Side-chain requirements of a minibinder for a GNAT family N-acetyltransferase

The surface covered by the binder joined a loop near the target's N-terminus to a helical face, on which aromatic and aliphatic side chains lay beside exposed arginines. The target was a GNAT family N-acetyltransferase from Alphaproteobacteria, and the binder was a helical minibinder of 91 residues. All structures and binding effects described here were computed, not measured.

Target sequence: MQLPYLSDRKSYDDATELMTIFGADAGYEAAARADRSLDLGNHIHFCHWRQIERLIILLADDQPVGTIH

Starting binder sequence: SLKELENKIISFIKKQNVSEITKQQAIDIIKDAFIAGKKQLGKTPEDDKEKIKKIKLEIKELILSQLNFVEGNAGIKGLEDIKKMVIKFLN

Predicted structure:
């Protein structure tokens, strides 16, 4: 399967895992993890969770961005 | 300034011969690195020059790390001059 965002397989797996666990709140969970990482000074993890947040939004919105609506 | 550096990197990415989707994805990754750097600098008093120097080094390493990721995964080439510019601006 071609990845839908500039990411590796682990990022796709992380995004789908959050969507399975948190449902509609998966994006908020990824954002919360990014915020915690930034506050702790782990900027690599901040960038990772920001990437996961964007991937979740793309995967959850099967329509082109901005066409709703 | 940090904002000027960010804008130069984004402009370079926009000129590349890759898809518009790939450009936007690479830009998003770069913007996140600058969000972290801007927040760190914003927390630091301007008169604490030793702490500013340390934070600039950390921002430099983060931005270079993300440029390497974009180069390897987006197929964006010619980043050597951009990397040199990052090193010069954040030394």
């Amino acid at each position: 399967m071609q990845l839908p965002y500039l990411s590796d397989r682990k990022s796709y797996d992380d995004a789908t895992e959050l969507m399975t666990i948190f449902g509609a709140d998966a994006g908020y969970e990824a954002a919360a993890r990014a915020d915690r990482s930034l506050d702790l000074g782990n900027h690599i993890h901040f960038c990772h969770w920001r990437q996961i947040e964007r991937l979740i939004i793309l995967l959850a919105d099967d329509q082109p961005v901005g066409t709703i609506h | 300034s940090l904002k000027e550096l960010e804008n130069k990197i984004i402009s370079f990415i926009k000129k590349q011969n890759v898809s518009e989707i790939t450009k936007q994805q690479a830009i998003d990754i770069i913007k996140d690195a600058f969000i972290a750097g801007k927040k760190q600098l914003g927390k630091t008093p301007e008169d604490d020059k030793e702490k500013i120097k340390k934070i600039k080094l950390e921002i430099k390493e983060l931005i270079l790390s993300q440029l390497n990721f974009v180069e390897g995964n987006a197929g964006i080439k010619g980043l050597e001059d951009i990397k040199k510019m990052v090193i010069k601006f954040l030394n």

Initially, the binder's second helix made most of the contacts. Its Gln25 and Ile29 rested on the target's Leu6, its Asp32 formed salt bridges with Arg50 and Arg54, and its Ala36 met His43 and Phe46. From the binder's third helix, Leu62 reached the target's Cys47 and Phe69 reached Leu6. This design served as the first lead.

The first candidate, I29Q, was predicted to bind more strongly than the starting design. Ile29 had offered only nonpolar contact with the target's Leu6, whereas glutamine hydrogen-bonded to the Cys47 backbone and to Arg54 and lay against Gln51. An amide can both donate and accept hydrogen bonds, which probably suited these polar surroundings. The candidate became the current lead.

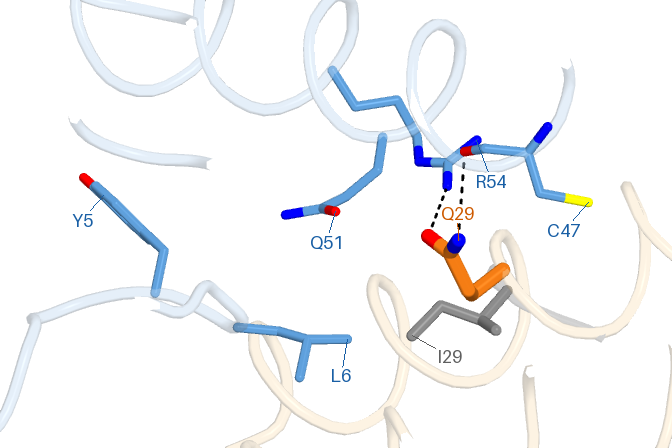
I29Q is shown near the target's Leu6, Cys47, Gln51 and Arg54, with the old side chain gray, the new one orange and target residues blue. The close-ups each come from a single predicted structure, whose polar contacts are dashed; only those that persist from model to model count as bonds in the text.

When I35K/A36I/F69I was assessed, it bound more strongly than the current lead in the model. Ile36 kept alanine's contacts with the target's His43 and Phe46 and also reached Leu38, plausibly filling that largely nonpolar patch better. Lys35 had no lasting contact, where isoleucine had grazed Phe46, and Ile69 only brushed Leu6 and Gln51, against which phenylalanine had packed. No edit could be credited alone, and all three were carried forward.

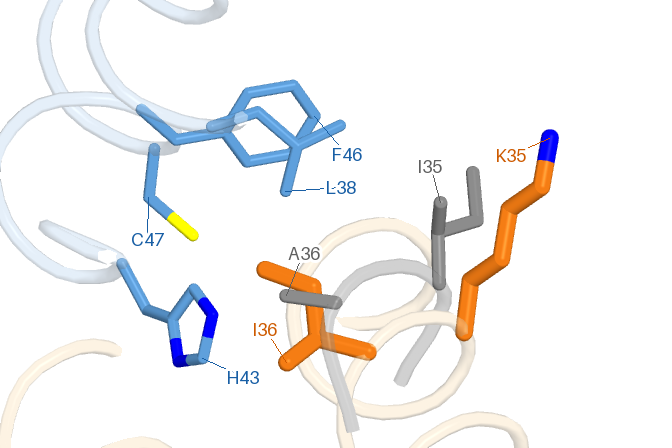
A36I and I35K are shown with the target's Leu38, His43 and Phe46.

Swapped into the current lead, Q25H impaired predicted binding. Gln25 had lain against the target's Leu6 and Leu58, but histidine met Tyr5 and Arg54 instead, and the binder's Ile21 and Gln29 each lost a contact with the target loop. A rigid ring perhaps fitted less well than a flexible chain. The edit was dropped.

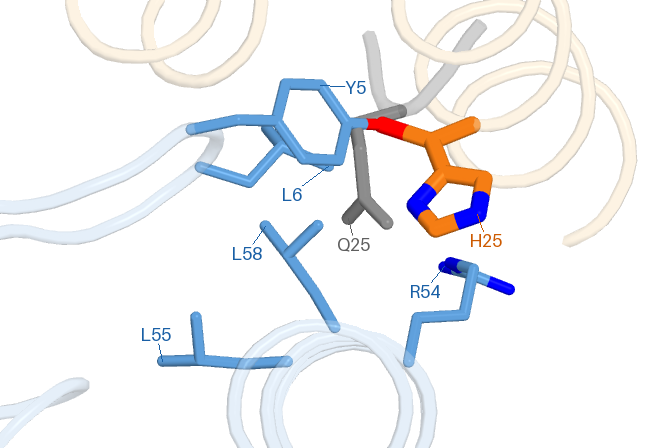
Q25H is shown with the target's Tyr5, Leu6, Arg54 and Leu58.

With Q25Y, the modelled complex seemed far more loosely bound, and the lead stood. Tyrosine retained the target's Leu6 but exchanged Leu58 for Gln51. Although the binder's Asn73 gained a hydrogen bond to the Asp8 backbone, its Ile21, Gln29 and Ile36 each lost a contact, suggesting that the larger ring disturbed packing well beyond its own site.

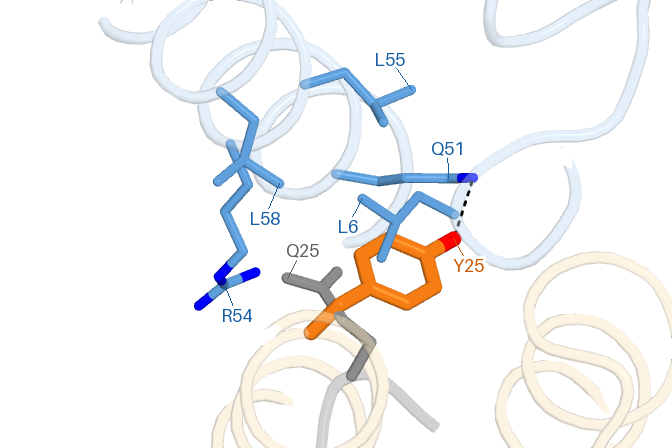
Q25Y is shown with the target's Leu6, Gln51 and Leu58.

Model output for Q29E/N73F indicated severely impaired binding. No reliable pose emerged, so only the former contacts could be read. Glutamate would lack the amide donor that Gln29 presumably offered the target's Cys47 backbone, while phenylalanine would replace a small polar residue beside Leu6, Ser7 and Asp8. Either could have been responsible, and neither was kept.

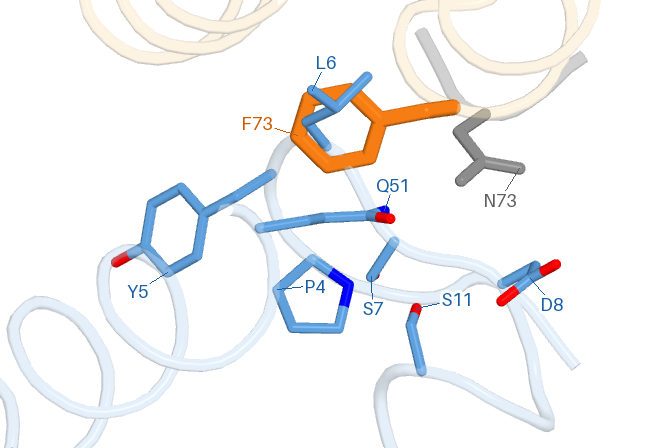
N73F, overlaid on the lead's pose, is shown with the target's Leu6, Ser7 and Asp8.

Against the current lead, I21Q was predicted to give a poorer binder. Ile21 had packed against the target's Tyr5 and Leu58, whereas glutamine only skimmed Pro4 and Leu58, and the binder's Gln29 lost its hydrogen bond to Cys47. This end of the interface appeared to prefer a hydrophobic side chain, and isoleucine was retained.

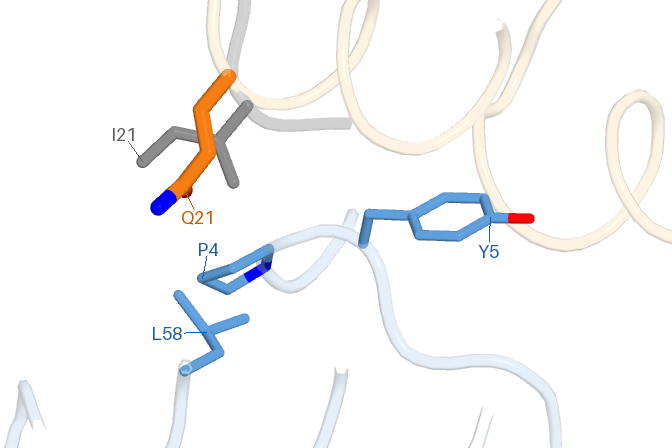
I21Q is shown with the target's Pro4, Tyr5 and Leu58.

D32A/I36L/S65F was expected to bind much more weakly than the current lead and was discarded. The binder could not be placed with confidence. Alanine could not maintain the salt bridges from Asp32 to the target's Arg50 and Arg54, a likely cost. However, leucine also altered the shape facing Leu38, His43 and Phe46, and phenylalanine added bulk where Ser65 had scarcely reached Ile44.

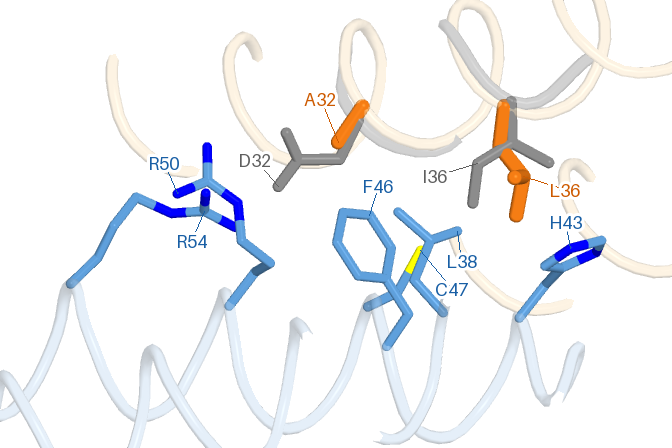
D32A and I36L, overlaid on the lead's pose, are shown with the target's His43, Phe46, Arg50 and Arg54.

On assessment, A26V bound about as strongly as the current lead in the model. Valine turned alanine's glancing contact with the target's Leu6 into closer packing, but the added nonpolar surface brought no evident benefit. The edit was not adopted.

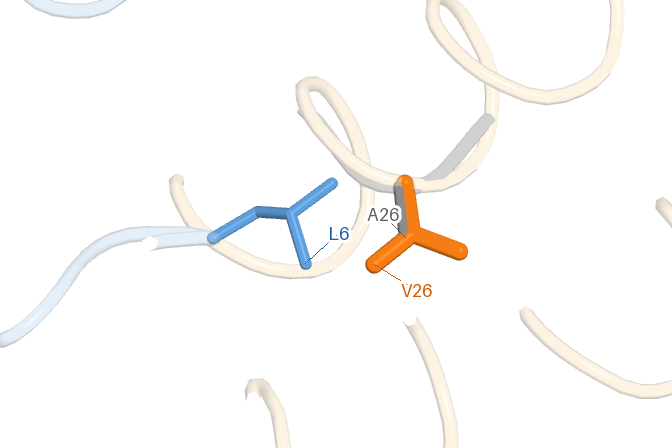
A26V is shown with the target's Leu6.

Introducing Q66D/N73L sharply reduced predicted binding and left no dependable pose. Gln66 had rested on the target's Cys47, and aspartate would put a shorter, charged group there. Leucine would remove the amide of Asn73 from beside Ser7 and Asp8. Both hydrophobic replacements for Asn73 had thus fared badly, though each was accompanied by another edit. The lead was unchanged.

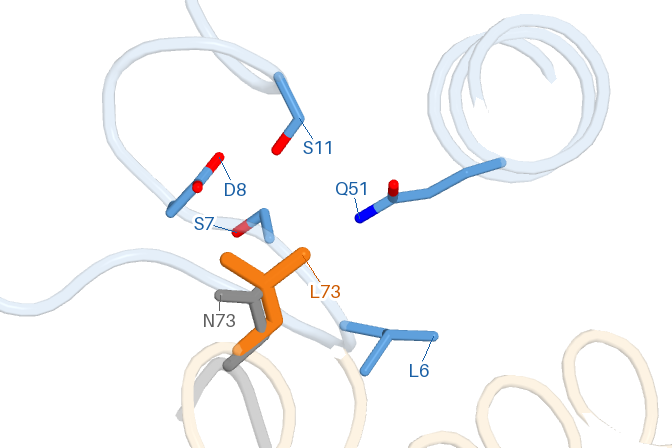
N73L, overlaid on the lead's pose, is shown with the target's Leu6, Ser7 and Asp8.

With Q25R/Q29L, the complex seemed much less tightly bound in the prediction, and its arrangement was uncertain. Arginine would bring positive charge to the contact with the target's Leu6 and Leu58, close to Arg54, while leucine could form neither of the side-chain hydrogen bonds made by Gln29. Both glutamines were retained.

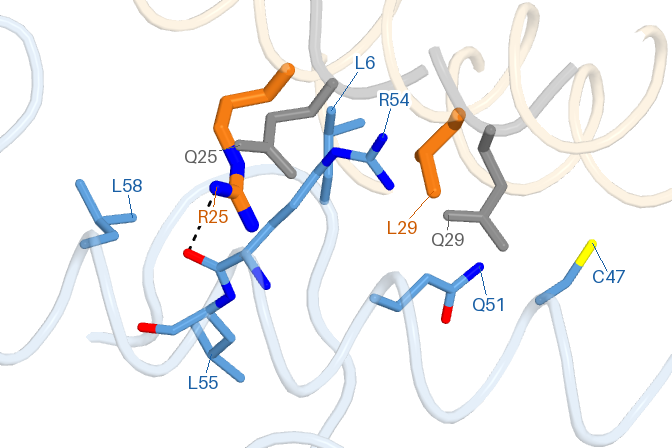
Q25R and Q29L are shown with the target's Leu6, Cys47, Arg54 and Leu58.

For D28N/Q29R/L62F, the model returned greatly impaired binding, again without a trustworthy pose. The binder's Asp28 and Gln29 had both contacted the target's Arg54, so removing a negative charge and adding a positive one may have caused repulsion. Phenylalanine might also have crowded His43 and Ile44, where Leu62 had sat. The candidate was set aside.

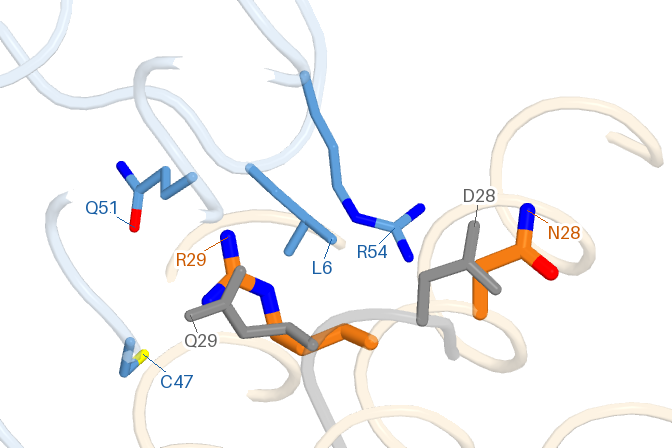
Q29R and D28N are shown with the target's Cys47, Gln51 and Arg54.

Relative to the current lead, Q25E/D32E/S65D was predicted to make a far poorer binder and was not pursued. No convincing complex was obtained. Glutamate preserved the charge of Asp32 but lengthened its reach toward the target's Arg50 and Arg54, while the other edits put acids near Leu6, Leu58 and Ile44. Burying those charges could have been costly, although the effects were not separable.

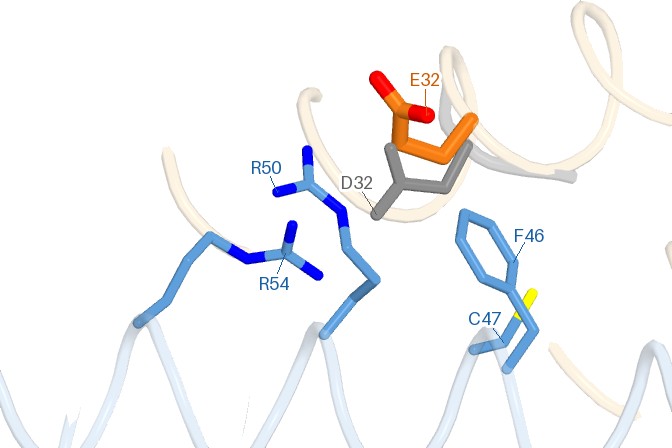
D32E, overlaid on the lead's pose, is shown with the target's Phe46, Arg50 and Arg54.

I69F/V70I was expected to show stronger binding than the current lead. The restored Phe69 spread across the target's Leu6, Ser7, Asp8 and Gln51, where isoleucine had made only marginal contact. Ile70, like valine, merely grazed Leu6, so the broad aromatic ring was the likelier contributor, although it was not tested alone. The binder's Leu62 gained contact with Cys47, while Gln29 lost its Leu6 contact and both hydrogen bonds, which evidently were not indispensable. This candidate became the current lead.

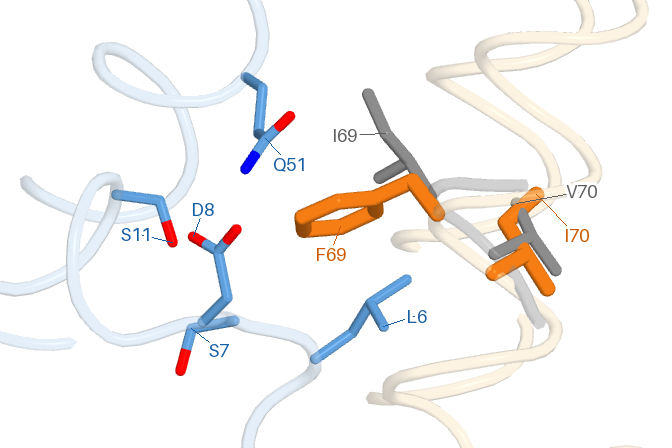
I69F and V70I are shown with the target's Leu6, Ser7, Asp8 and Gln51.

Evaluated against this lead, D32A/L62R/Q66H bound far less strongly in the model, and no pose could be relied upon. The salt bridges to the target's Arg50 and Arg54 were again forfeited, and arginine placed a charge where Leu62 had nestled against His43, Ile44 and Cys47. Histidine replaced a glutamine that by then hardly reached Cys47. None of these edits was kept.

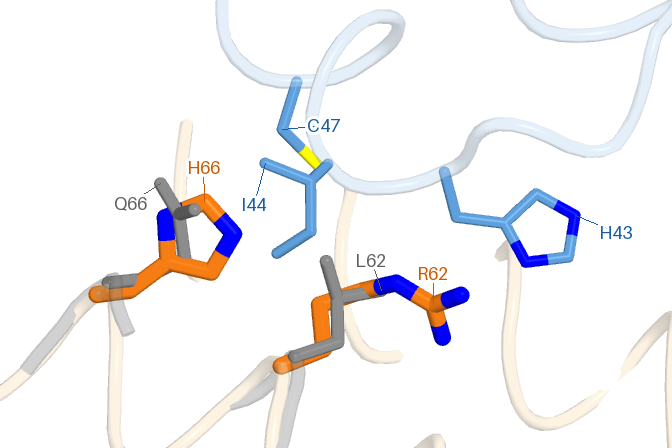
L62R and Q66H, overlaid on the lead's pose, are shown with the target's His43, Ile44 and Cys47.

Placed in the current lead, L62S/F69V greatly weakened predicted binding and was rejected. Serine scarcely reached the target's His43 and Ile44, and valine gave up the contacts of Phe69 for a faint one with Tyr5. The binder shifted, its Ile21 leaving Tyr5 and Leu58 and its Gln25 losing a hydrogen bond to the Leu6 backbone. New hydrogen bonds to Tyr5 and Arg54 apparently could not compensate for shrinking two hydrophobic anchors.

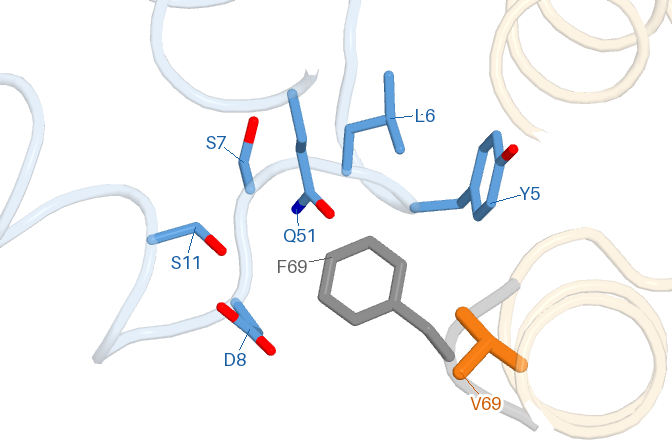
F69V is shown with the target's Tyr5, Leu6, Asp8 and Gln51.

With Q25E/L62R/I70V, the computed complex seemed much more loosely bound, and the binder found no well-defined position. Glutamate would lose the amide donor with which Gln25 presumably engaged the target's Leu6 backbone, and arginine again put charge against His43, Ile44 and Cys47. Valine merely reversed an edit at the margin. The lead was retained.

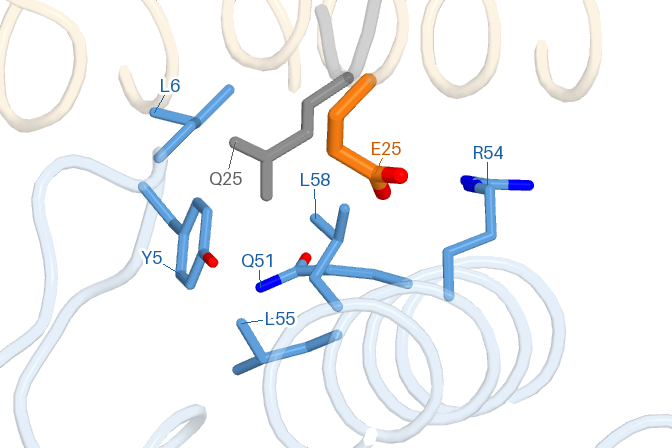
Q25E, overlaid on the lead's pose, is shown with the target's Tyr5, Leu6 and Leu58.

The best design overall was therefore the I69F/V70I candidate, which differed from the start by I29Q/I35K/A36I/V70I, position 69 having returned to phenylalanine. It was predicted to bind far better than the starting design, with a confidently modelled interface.

Final binder sequence: SLKELENKIISFIKKQNVSEITKQQAIDQIKDAFKIGKKQLGKTPEDDKEKIKKIKLEIKELILSQLNFIEGNAGIKGLEDIKKMVIKFLN

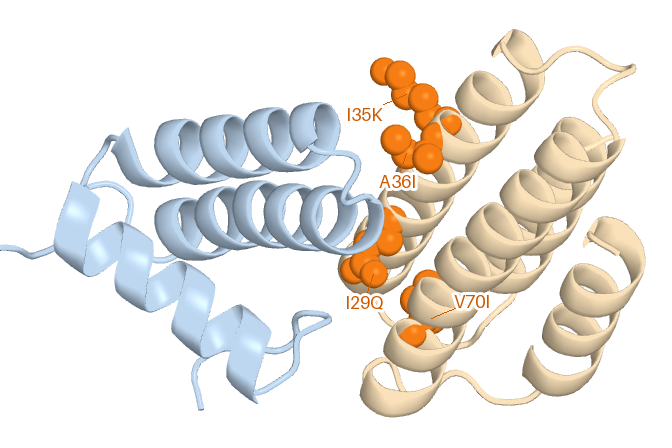
The whole final complex is shown with the target pale blue, the binder pale orange and side chains that differ from the start as orange spheres.

Taken together, the predictions favored hydrophobic anchors around a polar center. The binder's Ile21 covered the target's Tyr5 and Leu58, Ile36 covered His43 and Phe46, Leu62 covered His43, Ile44 and Cys47, and Phe69 spanned the loop from Leu6 to Asp8 as well as Gln51. Neutral amides were favored at binder position 25, against Tyr5, Leu6 and Leu58, at 29, beside Gln51, and at 73, beside Ser7 and Asp8. Aspartates at 28 and 32 faced the target's arginines, with Asp32 bridging both Arg50 and Arg54.

Single edits supported the preferences at binder positions 21, 25 and 29, and the predictions argued most directly against a polar residue at 21 and rings at 25. More tentatively, since the evidence came from combined edits, they disfavored charge at 25, 29 or 62, replacement of Asp32, hydrophobic residues at 73, and shrinking the side chains at 62 and 69 together.